# Editing an antibody Fv against a DUF861 protein

The site on this DUF861 domain-containing protein from Alphaproteobacteria poses a mixed chemical problem. Its strands present aliphatic and aromatic side chains among charged ones, and its loops carry acids. An antibody has to cover the nonpolar patches without stranding the charges beside them.

Target sequence: MTETRLDYERDGTTYVGEWAADVGAWRVHYDEWEFCHVLEGVCELTPDGGAPQRYTAGDSFVIEPGFSGVWRVVEPMRKRFVVRIG

Starting Fv: VH: QVQLPESGPRLVKPSETLSLTCSVSGESLSSENLYATWIRQHPGKGLEWIGNIYNSGYINYSPSLKTRLTISIDTSKNQFYLRLNSATAADTAVYYCARTLKRKSEKNNFFDTEDVWGQGTTVTVSS VL: DIVMTQSPLSLPVTPGEPASISCRSSQSLLRRHLPDQLDWYLQKPGQSPQLLIYLASYRASGVPDRFSGSGSGTYFTLKISRVEAEDVGVYYCMQSSRVPPTFGQGTKVEIK

Predicted structure:
């Protein structure tokens, strides 16, 4: 269960907004570049073949194009994001 | 009321450049929420997207046409243009220009629609 | 490029009866944090295409409520609850979730 609110868009290539999710886990593959800033909650990102990387409120991180792995929400979370396509 | 008549030569010889003009009336191409799109329809077949141009000047080209394709705009004339070099019979089609209007939904989603299309112009590429 | 496959390609209908057209994409149209960009167009005989449905399920301005759209991801449906004679033409789905936007092959709806 996820929810997105978009605040900004430019040229179909750049999006800024806020995302929220309940506890759960799913596979992701990124063709996009994404900056994330966690506002509340806890998530773990596990790259294929790698170790889990844990993020909590106040943390920022970047997901590079080509990332494949598992996004796990450990505690219901909310983040600000910037997505760039291409 | 927005209108987007397409114009240009209707017969193009192979290897020559296909050039079309979309003349927009009823709205300014400099509007921040509006951009323009070219689409074509092959004889007896469906629709193919060609490319678009945003009001920022950012352009997307169809990958299959990109090496031969130029899209441009002249805001002083309220026109945008399509040029396709090295024409072949496969470029024979009805060419449409369309207004793409950026919108924001009640749920704060941004989305775009091709809500107004020109009447279309037939271009034949033939010896 | 994402291939959009419509079914059926030809749909003879009886006025007053329901009709349904499906559209399947070769890849998911879901985007990172964004809704599916899937639109439906009708091209009536001798006319330019006109927008019917956007974002899979919203009717464009002036489109009768007998038209409805649904679906997400890879499978989408356009339904006409009661077909009228003015509904004849070729229906196209179009995805613009990924560049380049691509159209389905079209479904020709005609009165039998």
């Amino acid at each position: 269960m996820t929810e997105t609110r978009l605040d900004y868009e430019r040229d179909g290539t750049t999006y800024v907004g806020e995302w929220a999710a309940d506890v759960g886990a799913w596979r992701v593959h990124y063709d996009e570049w994404e900056f994330c800033h966690v506002l509340e909650g806890v998530c773990e990102l596990t790259p294929d073949g790698g170790a889990p990387q844990r993020y909590t409120a106040g943390d920022s991180f970047v997901i590079e194009p080509g990332f494949s792995g598992v996004w796990r929400v450990v505690e219901p979370m909310r983040k600000r994001f910037v997505v760039r396509i291409g | 009321q927005v209108q987007l008549p397409e114009s240009g030569p209707r017969l193009v010889k192979p290897s020559e450049t296909l050039s079309l003009t979309c003349s927009v009336s009823g709205e300014s191409l400099s509007s921040e929420n509006l951009y323009a799109t070219w689409i074509r329809q092959h004889p007896g077949k469906g629709l193919e997207w060609i490319g678009n141009i945003y009001n920022s000047g950012y352009i997307n080209y169809s990958p299959s046409l990109k090496t031969r394709l130029t899209i441009s705009i002249d805001t002083s004339k309220n026109q945008f243009y399509l040029r396709l070099n090295s024409a072949t019979a496969a470029d024979t089609a009805v060419y449409y220009c369309a207004r793409t209007l950026k919108r924001k939904s009640e749920k704060n989603n941004f989305f775009d629609t091709e809500d107004v299309w020109g009447q279309g112009t037939t271009v034949t590429v033939s010896s | 490029d994402i291939v959009m496959t419509q079914s059926p390609l030809s749909l003879p209908v009886t006025p007053g009866e329901p009709a349904s057209i499906s559209c399947r994409s070769s890849q998911s149209l879901l985007r990172r944090h964004l809704p599916d960009q899937l639109d439906w167009y009708l091209q009536k005989p001798g006319q330019s295409p006109q927008l019917l449905i956007y974002l899979a399920s919203y009717r464009a301005s002036g489109v009768p409520d007998r038209f409805s759209g649904s679906g997400s991801g890879t499978y989408f449906t356009l339904k006409i609850s009661r077909v009228e004679a003015e509904d004849v033409g070729v229906y196209y789905c179009m995805q613009s979730s990924r560049v380049p936007p691509t159209f389905g092959q079209g479904t020709k709806v005609e009165i039998k």

HC and LC mark the binder's heavy and light chains, and residues without either label belong to the target. Numbering is sequential along each chain, with no antibody scheme applied. Every structure and binding outcome here is computed, not measured. Each mutant is built on and compared with the working design, the best so far.

## 1. LC R32E

Introduced into the starting Fv, LC R32E impairs predicted binding. The CDR-L1 arginine lies against target Y30 and E32. Glutamate keeps Y30 and hydrogen-bonds to W26, but loses target E32. Placing an acid beside this acidic loop is a plausible cost. The edit is dropped.

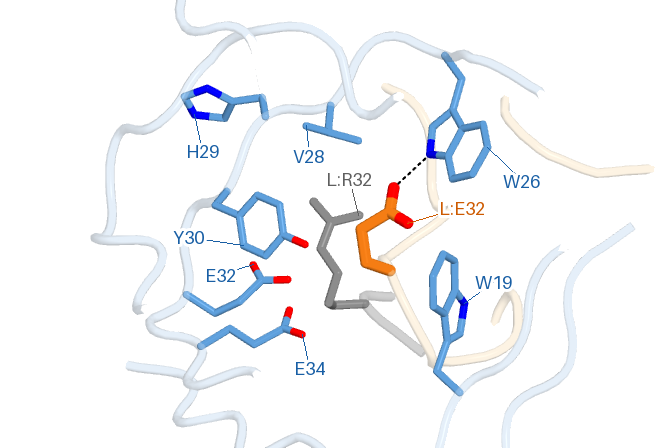
LC R32E near target W26, Y30 and E32, with the old side chain gray, the new one orange and target residues blue. In every panel, a dashed line is a polar contact in that particular model; the text follows the consensus of the predictions, so the two can differ.

## 2. HC Y54S + HC K104Y + HC N109L + LC R32N

For these four edits together, predicted binding moves sharply downward. HC Y54, in CDR-H2, normally rests on target D11 and hydrogen-bonds to its backbone, a reach serine lacks. HC K104 and HC N109, in CDR-H3, only graze L6, while LC R32 meets Y30 and E32. The mutant cannot be placed reliably, so the cause stays open. The working design is unchanged.

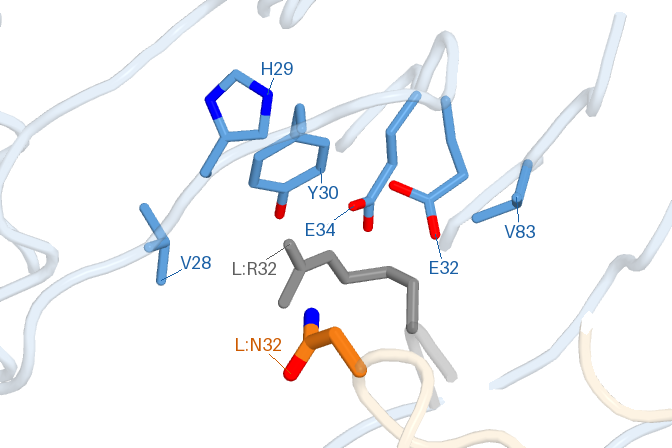
LC R32N laid onto the earlier pose, near target V28, Y30 and E32.

## 3. HC K104A + HC N108R + LC R32S

One would expect this triple mutant to bind far more weakly than the working design. HC N108 pairs with target L6 backbone to backbone, a bond that arginine could in principle keep. The other edits shorten basic side chains near L6 and E32. With no trustworthy pose, the effects cannot be separated, and none of the edits is kept.

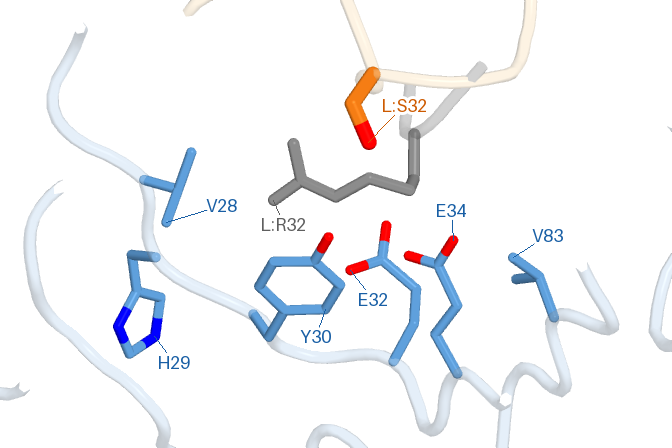
LC R32S laid onto the earlier pose, near target H29, Y30 and E32.

## 4. HC F110W + LC R32F + LC H33N

Per the model, this combination probably impairs recognition. HC F110 lies along the target strand from L6 to E9, whereas tryptophan retains only L6 and E9. LC F32 leaves Y30 and E32 for W19, W26, V28 and W71.

LC N33 preserves the histidine's contacts with W19 and F81 and its hydrogen bonds to E34 and K79, adding a backbone bond to T4. The displaced aromatics therefore look the likelier cost, though neither is isolated. The set is dropped.

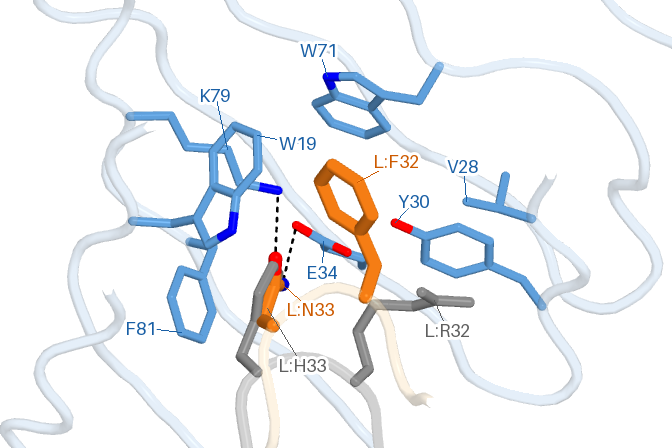
LC H33N + LC R32F among target W19, V28, E34, W71, K79 and F81.

## 5. LC R32Y

Against the working design, LC R32Y comes out worse in predicted binding. Tyrosine replaces a flexible cation beside target Y30 and E32 with a broad, neutral ring. Its placement is uncertain, but this edit and the preceding phenylalanine suggest that aromatics suit the position poorly. Arginine stays.

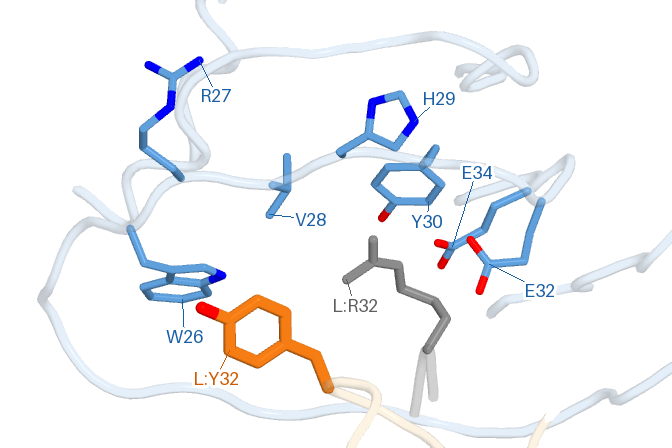
LC R32Y laid onto the earlier pose, near target W26, V28, Y30 and E32.

## 6. HC Y58R + LC R31N + LC L34T

Introduced together, these edits weaken modelled binding. HC Y58 in CDR-H2 covers target D11 and T13. In CDR-L1, LC R31 skims Y15 and LC L34 sits against L6 and Y15. Threonine offers less nonpolar surface than leucine, which may matter, but no dependable pose emerges to confirm it. The set is discarded.

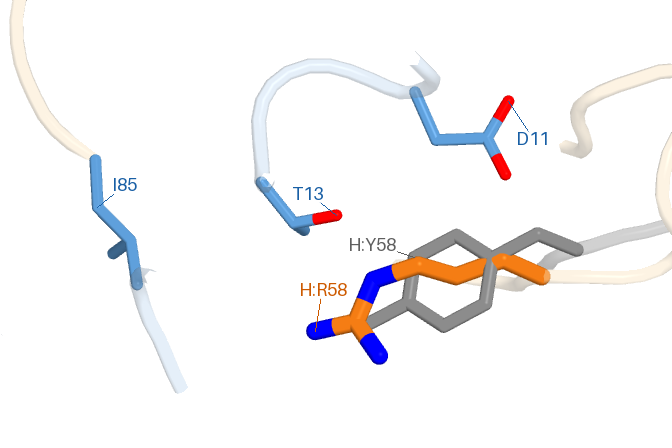
HC Y58R with target D11, T13 and I85.

## 7. HC Y54D + HC Y58D + HC N109F + LC H33N

The predicted direction for this set is steeply downward. Both CDR-H2 tyrosines, which touch target D11, become acids, so repulsion is a reasonable suspicion. HC N109F adds bulk near L6, and LC H33N repeats an edit that earlier preserved its contacts. The complex is too uncertain to assign blame, and the working design stands.

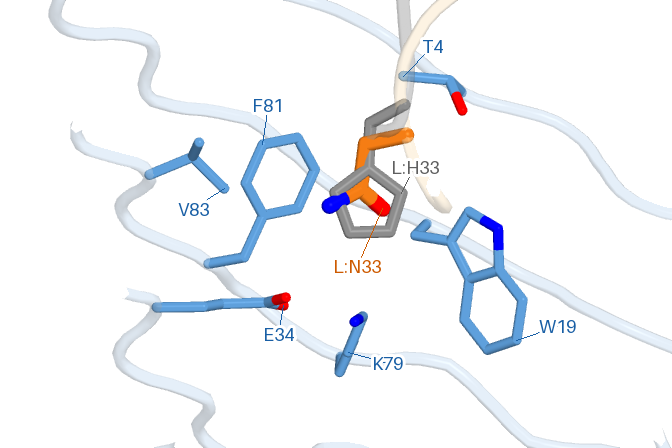
LC H33N with target T4, W19, E34, K79 and F81.

## 8. HC S56K + HC N108L + LC R32K + LC L34W

This mutant is expected to bind much more weakly. It removes the CDR-H2 serine hydroxyl that bonds to target D11 and alters the residue paired with the L6 backbone. It also exchanges cations near Y30 and enlarges the leucine against L6 and Y15. Crowding is possible, but the model settles on no clear arrangement. Nothing carries forward.

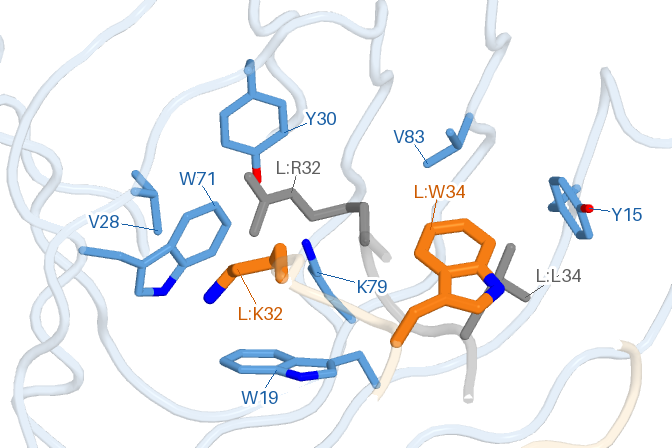
LC R32K + LC L34W with target Y15, W19, V28, Y30 and V83.

## 9. HC E106K + LC Q37K + LC R98Y

Per the model, these edits probably enhance recognition. None of the original residues holds a steady target contact. Afterward, LC K37 in CDR-L1 hydrogen-bonds to target Y15, while HC K106 in CDR-H3 and LC Y98 in CDR-L3 still make none. LC R31 gains I85, although LC H33 loses its K79 bond and LC L34 loses L6.

The lysine's reach and the added positive charge may both help on this acidic site, but neither is tested alone. All three edits enter the working design.

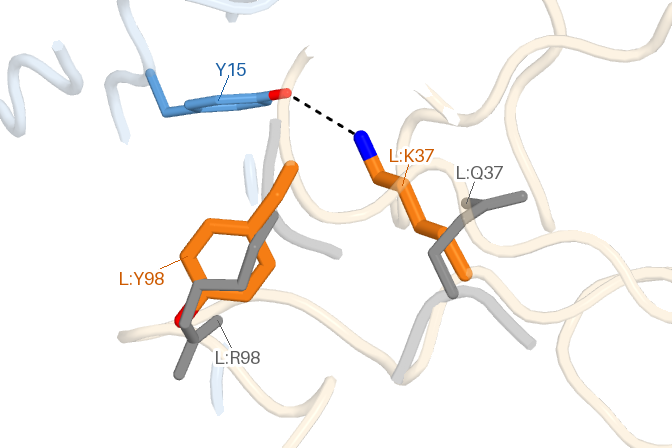
LC Q37K + LC R98Y with target Y15.

## 10. HC D115T

Compared with the updated working design, HC D115T is far better in predicted binding. Neither residue steadily touches the target, yet the rest of CDR-H3 rearranges its contacts. HC N108 releases target R5 and L6, and HC F110 releases D7. HC K104 now hydrogen-bonds to the L6 backbone, and HC N109 to E3 and the T4 backbone.

The effect appears indirect: removing the acid may change how the loop sits along this strand, or ease long-range repulsion. The edit is kept.

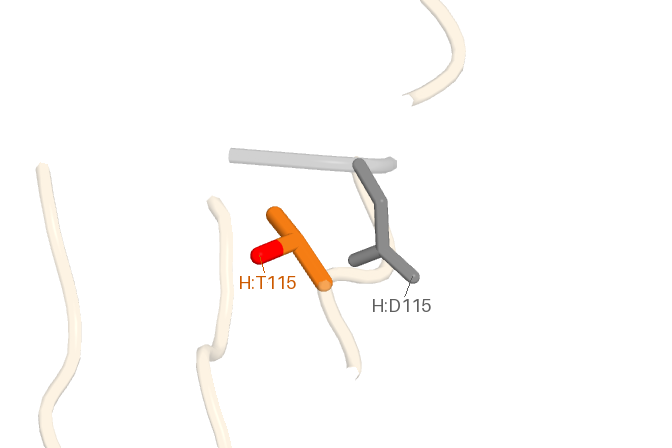
HC D115T, with no target residue close enough to be drawn.

## 11. HC E32P + HC Y58S + LC R32P

Introduced into the working design, this trio has essentially no effect on predicted binding. HC position 32, in CDR-H1, has no lasting contact either way. HC S58 only brushes target D11, where tyrosine covered D11 and T13.

LC P32 still touches Y30 and E32, but lacks the salt bridge to E32 and the bond to the H29 backbone that arginine now makes. LC R31 takes over the salt bridge, which may compensate. The edits are not adopted.

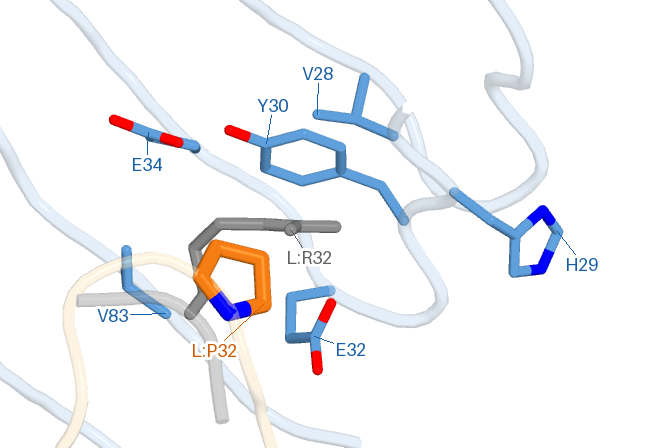
LC R32P near target H29, Y30 and E32.

## 12. HC Y54W + HC S56L + LC L34E + LC K37Y

Predicted binding for this set goes down by a large margin. The pose shifts: HC W54 leaves target D11 and only skims L6 and E9, HC L56 cannot supply serine's hydrogen bond, and HC Y58 loses D11 and T13. LC E34 abandons L6 and Y15, and LC Y37 loses the Y15 bond. Disturbing both regions at once probably explains the severity. The set is dropped.

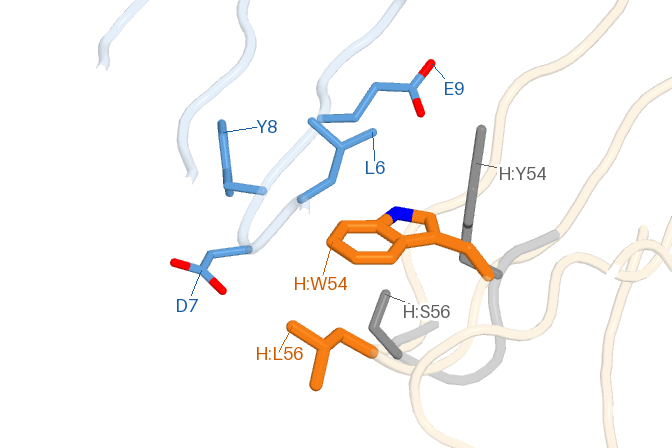
HC Y54W + HC S56L, with the old binder laid onto the new pose, near target L6, D7, Y8 and E9.

## 13. HC F110L + LC R32Y + LC L34V + LC K37Y

One would expect weaker binding from this mutant. The smaller HC L110 keeps target L6 but loses T4, and LC V34 keeps Y15 but loses L6. LC Y32 trades its H29 and E32 contacts for W26, V28 and W71, much as phenylalanine did. LC Y37 rests on Y15 and bonds to E9. These new contacts apparently fail to offset the losses, and the working design stays.

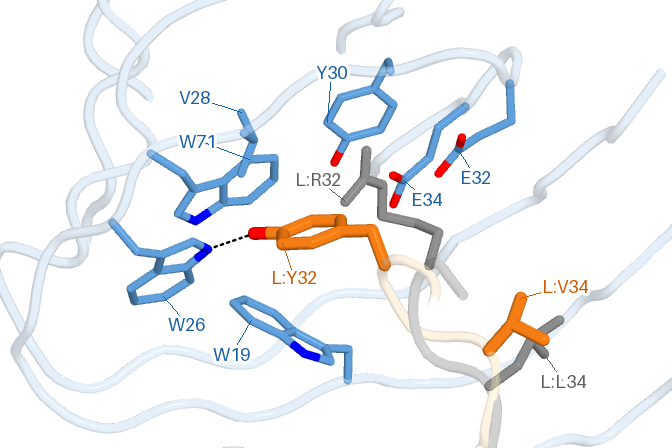
LC R32Y + LC L34V among target W26, V28, Y30, E32 and W71.

## 14. HC Y58R + HC T113Y + LC L30S + LC R32I

Per the model, these edits probably leave recognition intact. HC R58 covers target D11 and T13 as tyrosine did. HC position 113 in CDR-H3 and LC position 30 in CDR-L1 have no steady contacts before or after. LC I32 keeps Y30 and E32 while LC R31 again assumes the salt bridge, suggesting that a compact nonpolar residue suffices when its neighbor supplies the charge. The set is not adopted.

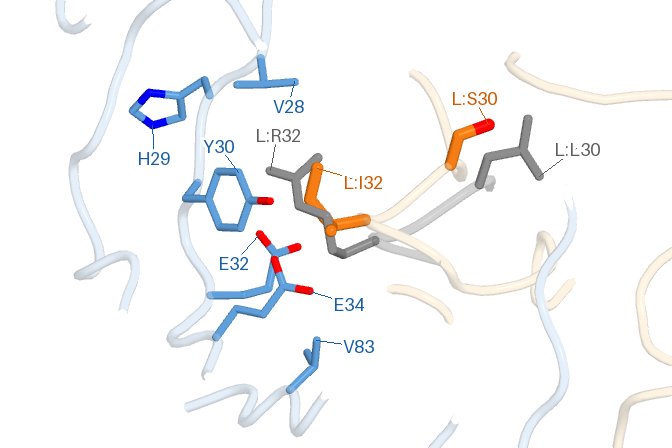
LC R32I + LC L30S near target V28, Y30 and E32.

## 15. HC S31T + LC L30S + LC R32P + LC H33T

Against the working design, this combination is better in modelled binding. HC T31 in CDR-H1 and LC S30, like their predecessors, make no steady contact. LC P32 settles against target V28 and Y30, and LC R31 forms salt bridges with D31 and E32.

LC T33 loses histidine's hydrogen bond to W19 but still touches W19 and F81 and bonds to E34, K79 and the T4 backbone. Elsewhere, HC E32 pairs with R10 and LC L34 releases L6. A more compact CDR-L1 may fit better, though no single edit can be credited. All four are kept.

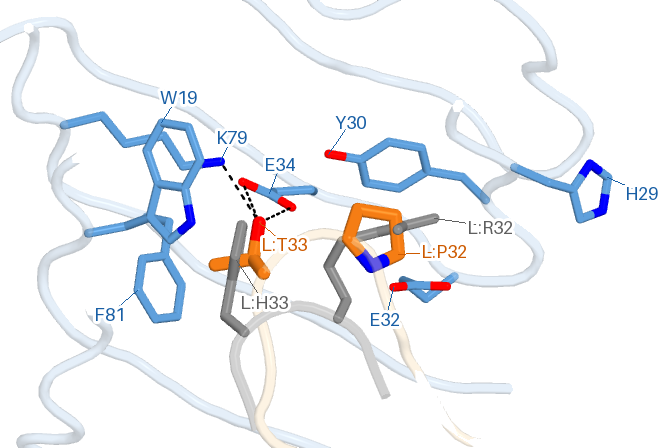
LC H33T + LC R32P among target W19, Y30, E32, E34, K79 and F81.

## 16. LC L34F

Introduced alone, LC L34F severely impairs predicted binding. Leucine now sits against target Y15, F81 and V83. Phenylalanine reaches L6 and I85 but loses F81, and neighboring LC T33 loses W19 and its K79 bond. The larger ring seems to pry the loop from its seat, so leucine stays.

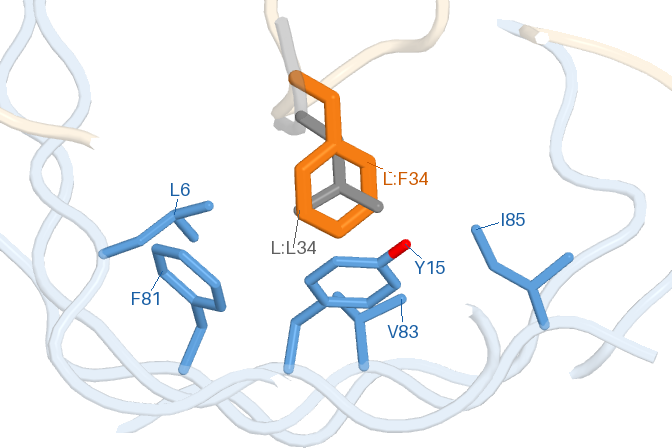
LC L34F among target L6, Y15, F81, V83 and I85.

## 17. HC S56D

For HC S56D, the predicted direction is downward. Serine hydrogen-bonds to target D11, whereas aspartate turns to a salt bridge with R10. HC E32 loses its own R10 bridge, HC N33 its bond to the E9 backbone, and HC Y54 its seat on D11. Although HC Y35 picks up D11, the new ion pair appears to displace existing contacts rather than add to them. The edit is dropped.

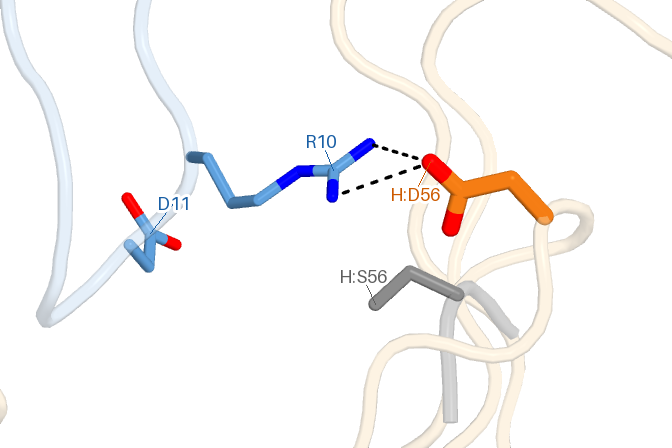
HC S56D with target R10 and D11.

## 18. HC Y58R + HC F110W + LC R31I

This mutant is expected to bind far more weakly. HC R58 keeps target T13 and bonds to the D11 backbone, and HC W110 keeps T4 and L6. LC I31, however, forfeits the salt bridges to D31 and E32 and the contact with I85. HC N109 also loses its T4 bond, and LC L34 loses V83. The missing cation is the leading suspect, although tryptophan may contribute. The set is discarded.

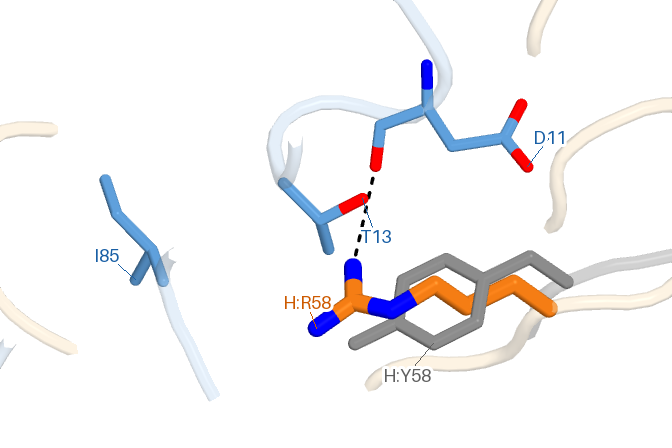
HC Y58R with target D11, T13 and I85.

## What the predictions favor

The best design is mutant 15, carrying HC S31T + HC E106K + HC D115T + LC L30S + LC R32P + LC H33T + LC Q37K + LC R98Y. It is predicted to bind far better than the start, with a confidently modelled interface.

Final Fv: VH: QVQLPESGPRLVKPSETLSLTCSVSGESLSTENLYATWIRQHPGKGLEWIGNIYNSGYINYSPSLKTRLTISIDTSKNQFYLRLNSATAADTAVYYCARTLKRKSKKNNFFDTETVWGQGTTVTVSS VL: DIVMTQSPLSLPVTPGEPASISCRSSQSLSRPTLPDKLDWYLQKPGQSPQLLIYLASYRASGVPDRFSGSGSGTYFTLKISRVEAEDVGVYYCMQSSYVPPTFGQGTKVEIK

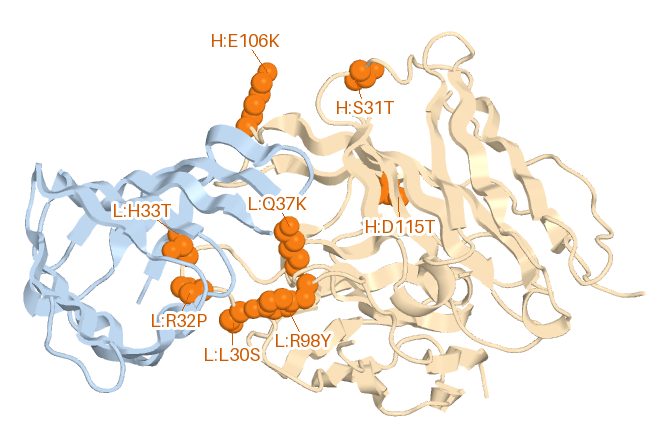
The final complex, with the target pale blue, the binder pale orange and side chains that differ from the start as orange spheres.

In CDR-L1, the predictions favor a cation at LC 31 for target D31 and E32, with a compact residue such as proline at LC 32 against V28 and Y30. LC 33 suits a small polar side chain that bonds to E34 and K79 while touching W19 and F81. Leucine at LC 34 fits Y15, F81 and V83, and lysine at LC 37 reaches Y15.

CDR-H3 follows the target strand from E3 to E9. HC N109 supplies hydrogen bonds, HC F110 and HC F111 supply aromatic surface, and HC K102 and HC K104 pair with E9 and D7. Threonine is strongly favored over aspartate at HC 115, despite making no steady contact. Around the D11 loop, the favored arrangement keeps the HC Y54 ring and HC S56 hydroxyl on D11 and HC E32 on R10, while HC 58 appears more tolerant.

The clearest things to avoid are an acid or aromatic at LC 32, a larger ring at LC 34 and an acid at HC 56. With less certainty, the predictions also discourage resizing HC F110 or removing the charge at LC 31. At this site, a new contact is worth little if it displaces those its neighbors already make.